Researcher: The target is the protein component of bacterial ribonuclease P, the enzyme that trims precursor transfer RNAs.

Its sequence is: MKPCSFTKKERLLKKQDFIEAVSKGRRFRTKNFTIFIKQNDRGIKRLGLSVSRKVGTAVKRNRIKRLIREFFRQNKEMFPASSDISISVRYGYSPAGLSEPARELAEFLTRLKSITNGG

The starting design, a 91-residue minibinder, is: GPKAFLEKLNFDADPYLQAIAYMGLAVAPDTLADALEEGKVEEITPEMVLDIVKDTFEDHGDDAAKNFESFKKKFKKAAEDGDWIKELFSQ

Folding the sequences together gives this model.
Amino acid sequence: MKPCSFTKKERLLKKQDFIEAVSKGRRFRTKNFTIFIKQNDRGIKRLGLSVSRKVGTAVKRNRIKRLIREFFRQNKEMFPASSDISISVRYGYSPAGLSEPARELAEFLTRLKSITNGG
Amino acid sequence: GPKAFLEKLNFDADPYLQAIAYMGLAVAPDTLADALEEGKVEEITPEMVLDIVKDTFEDHGDDAAKNFESFKKKFKKAAEDGDWIKELFSQ
């Protein structure tokens, strides 16, 4: 198995896991994302995605999902250990779509590590 | 904040719909406060918040989307009473 894989067990698929992550997780926000993070007991990182229908067509939304999944695959070490991560891609009051999802996520995760490590 | 505001609404729904509603009420302040600061809107209205929450329900499927009207009724009643912006947009 490659270090950069995104397997089925790394997907946050069940409604109950969504409820737990949203209701009991910590909420974080960036310009284009609302992110809920909840520690799990599974020893792995799981990712769930949703993309607002107002961002664009199904093709565009699926492309954004693929970009974020690719970022997760390649940057797993940046994400907190043993955690369920739910990323919701928001729309703004501007018609401009997402231009740099990987950069925005990388900056967020760097700040998150600084908060959790530095206190 | 969003969680306390949702409790005030007394939105009678299962835990999944409650989580969706909370997510929408959490997303709305960030979106609209930024829009107001950037001059894209002149004021924040209940309808703007409802549009964002509606999008959140629709993003979770047709079954979830059907329950937005029940949420909307509760939200509109709460928005008529008190200082709803301060209650929702505060931490």
């Amino acid at each position: 198995m490659k270090p950069c894989s995104f397997t089925k067990k790394e997907r946050l698929l069940k409604k109950q896991d969504f409820i737990e992550a949203v209701s009991k997780g910590r909420r974080f926000r960036t310009k284009n994302f609302t992110i809920f993070i909840k520690q799990n007991d599974r020893g792995i990182k799981r990712l769930g995605l949703s993309v607002s229908r107002k961002v664009g067509t199904a093709v565009k939304r699926n492309r954004i999902k693929r970009l974020i999944r690719e970022f997760f695959r390649q940057n797993k070490e940046m994400f907190p250990a043993s955690s369920d991560i739910s990323i919701s891609v928001r729309y703004g009051y501007s018609p401009a779509g997402l231009s740099e999802p990987a950069r925005e996520l990388a900056e967020f995760l760097t700040r998150l590590k600084s908060i959790t490590n530095g206190g | 904040g969003p969680k306390a505001f949702l409790e005030k609404l007394n939105f009678d729904a299962d835990p999944y719909l409650q989580a969706i509603a909370y997510m929408g009420l959490a997303v709305a302040p960030d979106t609209l406060a930024d829009a107001l600061e950037e001059g894209k809107v002149e004021e924040i209205t209940p309808e703007m918040v409802l549009d964002i929450v509606k999008d959140t329900f629709e993003d979770h499927g047709d079954d979830a989307a059907k329950n937005f009207e029940s949420f909307k009724k509760k939200f509109k009643k709460a928005a008529e009473d008190g200082d709803w912006i301060k209650e929702l947009f505060s931490q």

Where is the site?

Modeller: It spans a target helix bearing Phe18, Ile19 and Val22, strands bearing Arg27, Arg29, Phe36 and Ser88, and the stretches from Ser52 to Lys54 and Arg90 to Tyr93. The binder meets it mainly with its second and third helices. Every structure and outcome here is computed, and none is measured.

Researcher: Are tyrosine 16 to arginine and isoleucine 52 to asparagine together expected to enhance or reduce affinity?

Modeller: They are expected to reduce it greatly. In the template, meaning the best design so far, binder Tyr16 rests against target Lys15, Phe18 and Ile19, and binder Ile52 against target Tyr91. The candidate has no reliable bound position. Losing hydrophobic packing is a likely cause, though either edit could be responsible.

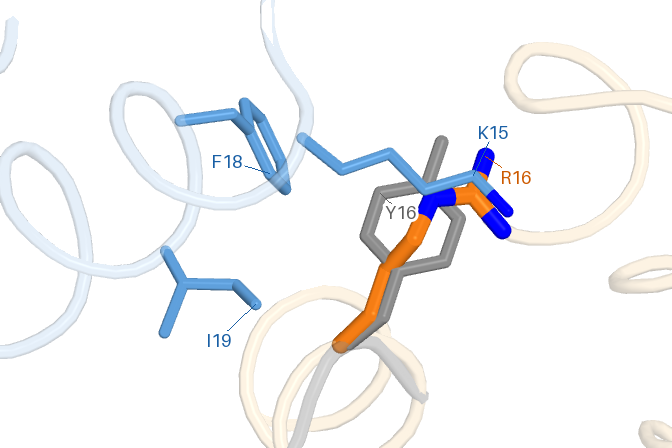
Tyrosine 16 to arginine, overlaid on the template's pose, with the old side chain gray, the new one orange, and target Lys15, Phe18 and Ile19 blue. In every panel, a dashed line is a polar contact in that particular model; the description keeps to bonds found in a majority of the models.

Researcher: Would methionine 48 to glutamate make a stronger or a weaker candidate?

Modeller: Much weaker, the prediction suggests. Binder Met48, on the third helix, only grazes target Tyr93, yet with glutamate no convincing complex forms. That contact hardly explains the loss; perhaps methionine supports the binder's own fold.

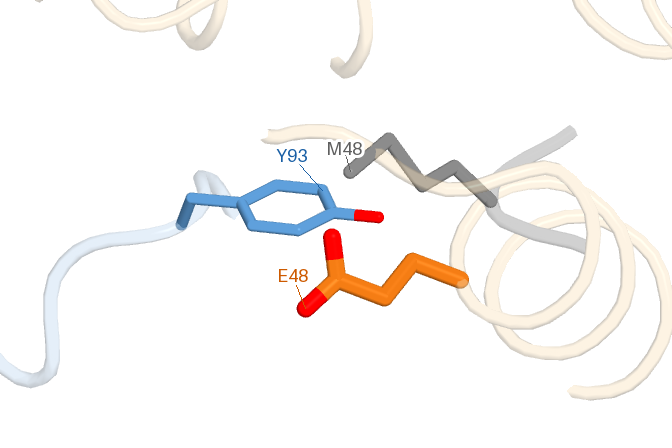
Methionine 48 to glutamate, overlaid on the template's pose, near target Tyr93.

Researcher: Is binding enhanced by leucine 32 to phenylalanine with glutamate 58 to aspartate?

Modeller: No, predicted binding is essentially unaltered, and the template stays. Binder Asp58 forms a salt bridge with target Arg53 in place of a backbone hydrogen bond. However, binder positions 32 and 41 lose their hold on target Tyr93, and binder Thr31 its hydrogen bond to target Arg90. Gains and losses may cancel.

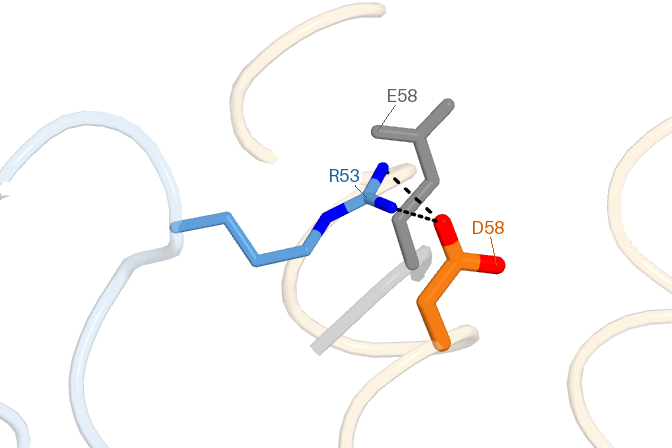
Glutamate 58 to aspartate beside target Arg53.

Researcher: What happens to affinity when methionine 23 to glutamine is introduced?

Modeller: Predicted affinity rises, and this candidate becomes the template. Binder Met23, on the second helix, lies against target Phe18, Val22 and Phe36. Glutamine keeps the Phe18 contact and adds a hydrogen bond to target Ser88. Its similar reach and polar tip seem to suit a spot where hydrophobic surface borders a hydroxyl group.

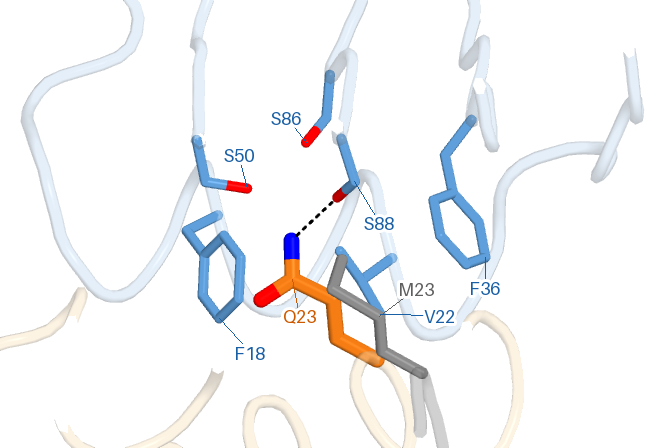
Methionine 23 to glutamine among target Phe18, Val22, Phe36 and Ser88.

Researcher: Suppose tyrosine 22 to leucine were present. Would this become a poorer binder?

Modeller: No, a better one by prediction, so the edit joins Gln23 in the template. Leucine keeps tyrosine's contacts with target Val22 and Ser23 but gives up Phe36. Binder Ala26 now meets that ring and makes a backbone hydrogen bond to target Arg27. The smaller side chain may let the helix settle closer.

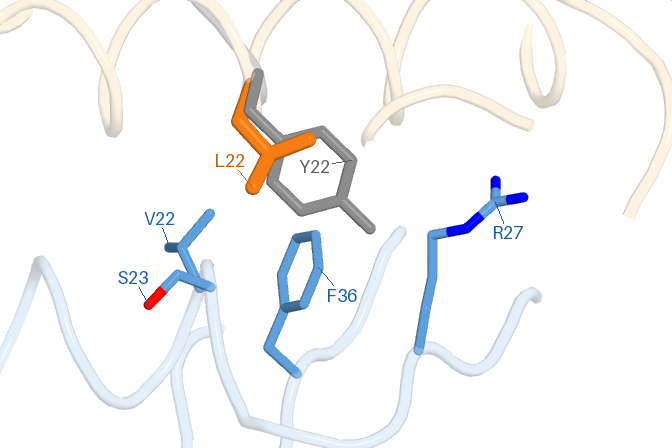
Tyrosine 22 to leucine with target Val22, Ser23, Arg27 and Phe36.

Researcher: Should glutamine 23 to leucine with threonine 31 to asparagine enhance or reduce affinity?

Modeller: A large reduction is expected. Binder Leu23 touches target Phe36 instead of Phe18 and cannot hydrogen-bond to Ser88. Binder Asn31 leans on target Tyr91, which threonine only brushes. The binder also shifts, and its Ile20 leaves Phe18. The lost hydrogen bond may matter, but the two edits cannot be separated.

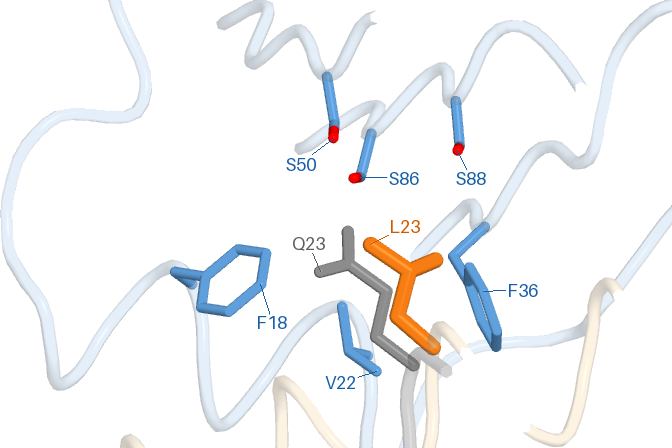
Glutamine 23 to leucine among target Phe18, Val22, Phe36 and Ser88.

Researcher: Would alanine 19 to tryptophan give a stronger or a weaker candidate?

Modeller: Far weaker, as modelled. Binder Ala19 nestles against target Phe18 and Ile19, and with tryptophan the binder cannot be placed with confidence. There is probably no room for a large ring between these helices.

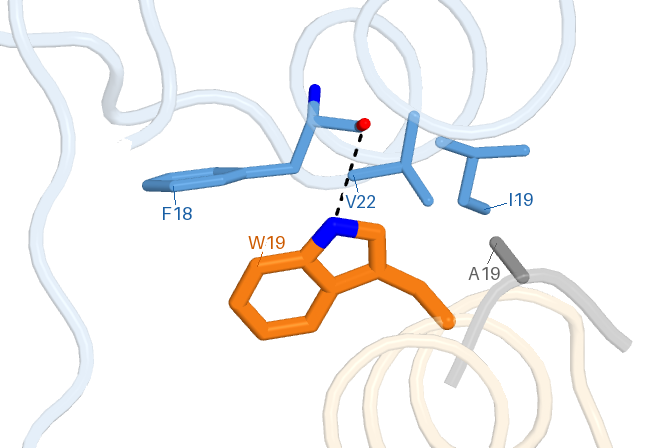
Alanine 19 to tryptophan beside target Phe18, Ile19 and Val22.

Researcher: Is binding enhanced by tyrosine 16 to serine?

Modeller: No, predicted binding is greatly diminished. Serine still touches target Lys15 and Ile19 but no longer reaches Phe18. The tyrosine ring apparently covers hydrophobic surface that a small polar side chain leaves exposed.

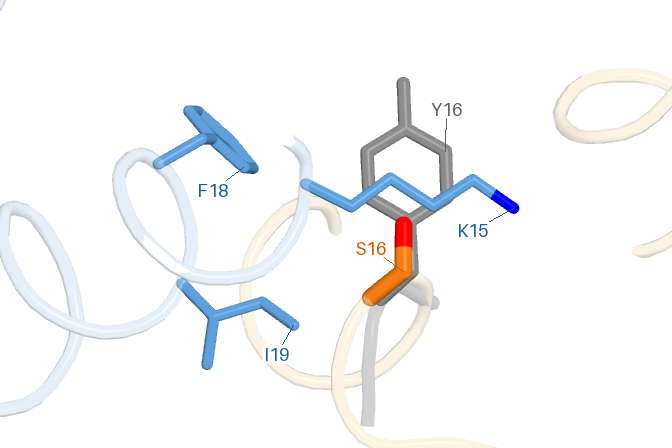
Tyrosine 16 to serine with target Lys15, Phe18 and Ile19.

Researcher: What happens to affinity with glutamate 58 to glutamine?

Modeller: Computed affinity holds steady, and the template is unchanged. Both residues make a backbone hydrogen bond with target Arg53, which suggests that the charge at this third-helix position is dispensable.

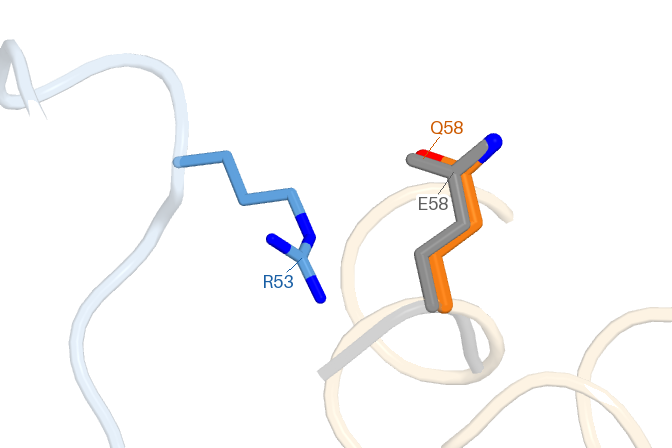
Glutamate 58 to glutamine beside target Arg53.

Researcher: Suppose threonine 31 to tyrosine and aspartate 34 to glutamate were present. Would the binder be poorer?

Modeller: Yes, it is predicted to be much poorer. Binder Tyr31 presses on target Arg90 and Tyr91, which threonine scarcely reaches. But binder Asp34's salt bridges to target Arg29 and Arg90 give way to a glutamate contact with target Lys31, and binder Ala26 loses target Arg27. Either the added bulk or the longer acid could disturb this charged network.

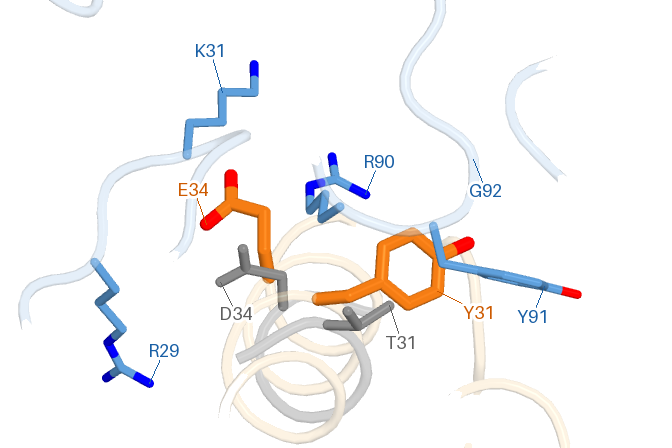
Threonine 31 to tyrosine and aspartate 34 to glutamate with target Arg29, Lys31, Arg90 and Tyr91.

Researcher: Is aspartate 51 to glutamate expected to enhance or reduce affinity?

Modeller: It is expected to do neither, so the template keeps aspartate. The salt bridge from binder Asp51 to target Lys54 becomes a simple packing contact, suggesting that this bridge contributes little.

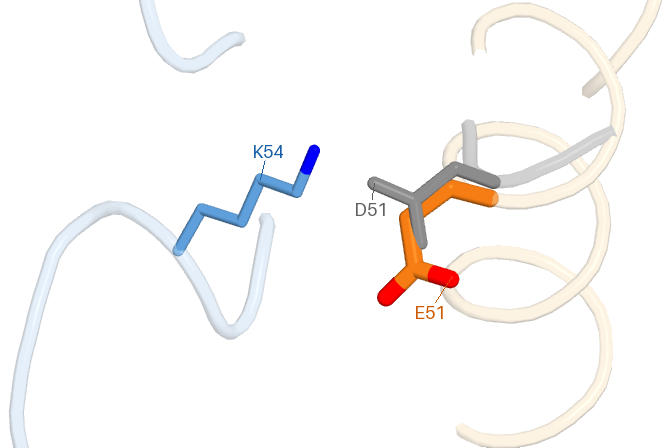
Aspartate 51 to glutamate beside target Lys54.

Researcher: Would aspartate 30 to tyrosine make the candidate stronger or weaker?

Modeller: Much weaker, according to the prediction. Binder Asp30 forms a salt bridge with target Arg27 and a hydrogen bond with Thr34, while touching Arg29 and Arg90. Tyrosine touches all four and hydrogen-bonds to Arg27, but the bridge and the Thr34 bond vanish, and binder Ala26 parts from Arg27. A compact negative charge seems better suited to three surrounding arginines.

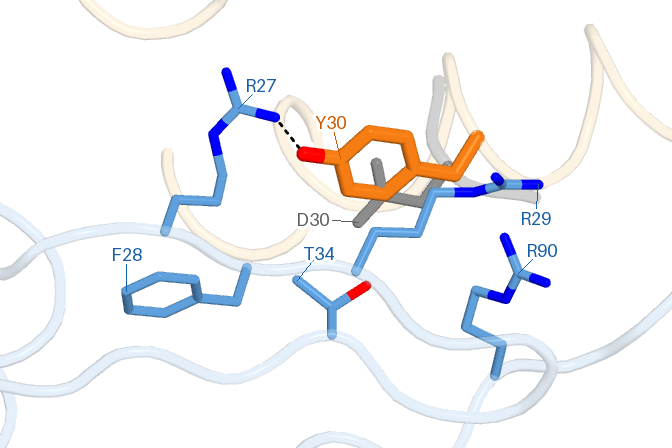
Aspartate 30 to tyrosine among target Arg27, Arg29, Thr34 and Arg90.

Researcher: Does aspartate 51 to tryptophan enhance binding?

Modeller: No, modelled binding is diminished. Tryptophan trades the salt bridge with target Lys54 for a backbone hydrogen bond and lies against Lys54 and Tyr91, while binder Asp55 takes over the bridge. These contacts do not readily explain the decline.

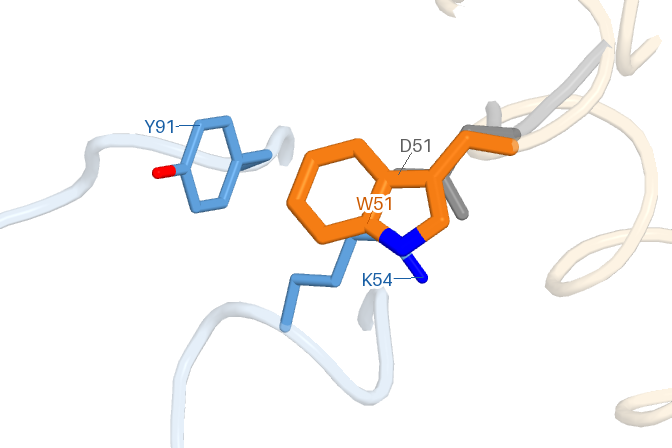
Aspartate 51 to tryptophan with target Lys54 and Tyr91.

Researcher: What happens to affinity with glutamine 23 to serine plus alanine 26 to methionine?

Modeller: Predicted affinity falls steeply. Binder Ser23 touches target Val22 but loses Phe18 and the hydrogen bond to Ser88. Binder Met26 still meets target Arg27 and Phe36, though without the backbone hydrogen bond, and binder Ile20 comes off Phe18. Serine may be too short, methionine too bulky, or both.

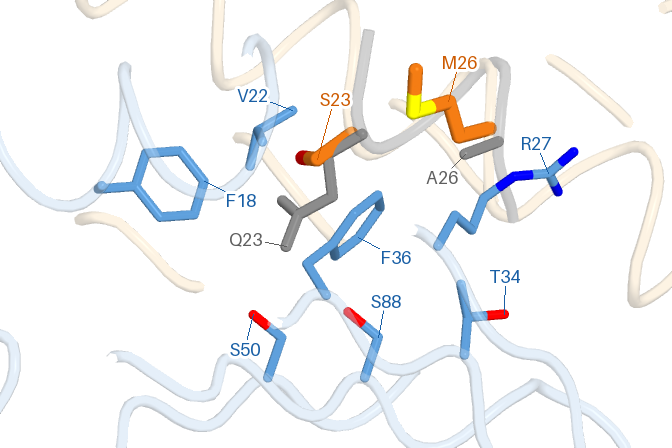
Glutamine 23 to serine and alanine 26 to methionine with target Phe18, Val22, Arg27, Phe36 and Ser88.

Researcher: Suppose glutamine 23 to phenylalanine came with glutamate 58 to glutamine. Would that be a poorer binder?

Modeller: Yes, far poorer in the prediction. No dependable pose remains to replace binder Gln23's contacts with target Phe18 and Ser88. Since the edit at 58 is neutral alone, phenylalanine is the likely cause, perhaps because its rigid ring fits badly and offers no polar tip.

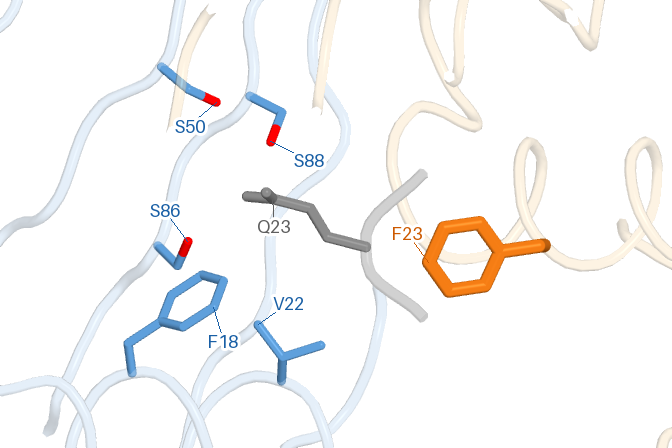
Glutamine 23 to phenylalanine, overlaid on the template's pose, near target Phe18, Val22 and Ser88.

Researcher: Is isoleucine 20 to leucine expected to enhance or reduce affinity?

Modeller: It is expected to reduce it. Both side chains touch target Phe18, but with leucine, binder His60 loses its own contact with that ring. Moving the side chain's branch point may alter how the second and third helices gather around Phe18.

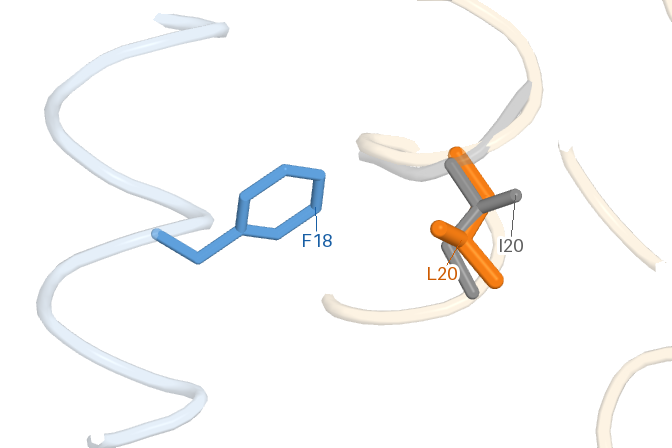
Isoleucine 20 to leucine beside target Phe18.

Researcher: Would glutamine 23 to tryptophan yield a stronger or a weaker candidate?

Modeller: Far weaker, as computed. Where glutamine touches target Phe18 and bonds to Ser88, tryptophan leaves the binder without a credible placement. The space probably cannot take so broad a side chain.

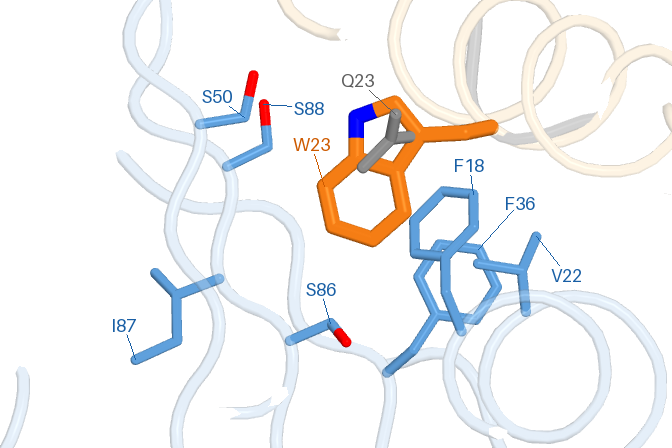
Glutamine 23 to tryptophan among target Phe18, Val22, Phe36 and Ser88.

Researcher: Is binding enhanced by proline 29 to valine with alanine 33 to aspartate?

Modeller: Yes, predicted binding is enhanced, and both edits enter the template. Binder Ala33 only skims target Arg29, whereas aspartate forms a salt bridge with it, as binder Asp30 now does too. Binder Asp55 also gains a bridge to target Arg53. Binder Pro29 grazes target Arg27, and valine makes no lasting contact. Charge pairing is a plausible reason, though removing proline could also help the second helix.

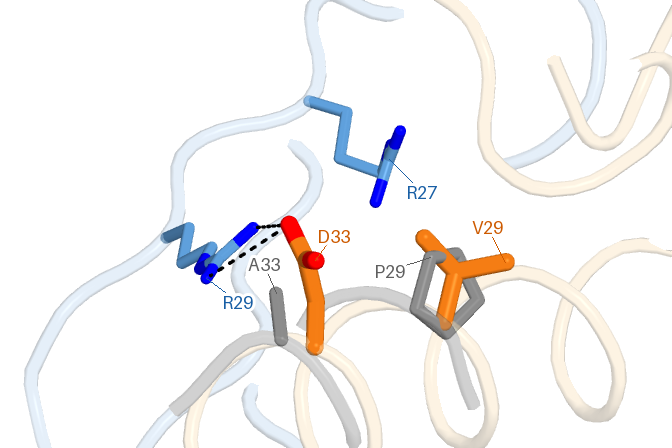
Alanine 33 to aspartate and proline 29 to valine with target Arg27 and Arg29.

Researcher: Which design is best overall?

Modeller: The one carrying tyrosine 22 to leucine, methionine 23 to glutamine, proline 29 to valine and alanine 33 to aspartate. It is predicted to bind far better than the start, with a confidently modelled interface.

Its sequence is: GPKAFLEKLNFDADPYLQAIALQGLAVAVDTLDDALEEGKVEEITPEMVLDIVKDTFEDHGDDAAKNFESFKKKFKKAAEDGDWIKELFSQ

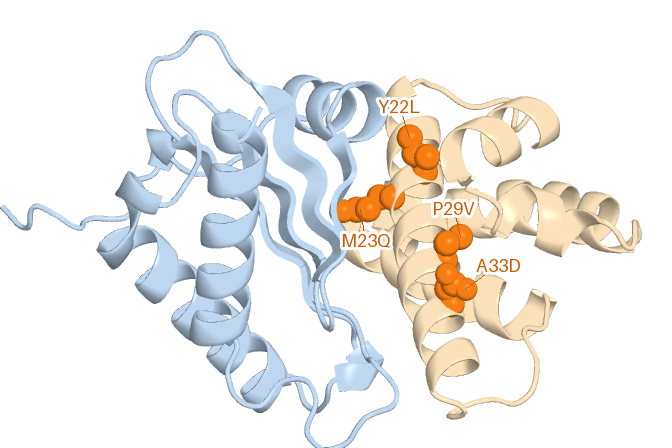
The whole final complex, with the target pale blue, the binder pale orange, and side chains that differ from the start as orange spheres.

Researcher: What does this target want from a binder?

Modeller: The predictions favor a helix that is hydrophobic along one stretch and acidic along the next. Against target Phe18, Ile19 and Val22, they favor an aromatic ring at binder position 16, a small alanine at 19, isoleucine at 20 and leucine at 22. Glutamine at 23 links that patch to target Ser88, and alanine at 26 sits close to target Arg27 and Phe36. Further along, aspartates at binder positions 30, 33 and 34 pair with the cluster of target Arg27, Arg29 and Arg90, although the evidence for 33 and 34 comes from paired edits. On the binder's third helix, positions 51 and 58 tolerate conservative changes.

The predictions argue against large rings at binder positions 19, 23, 30 and 51, a small polar residue at 16, and an acid in place of Met48. Overall they favor a close fit and matched charges over added bulk.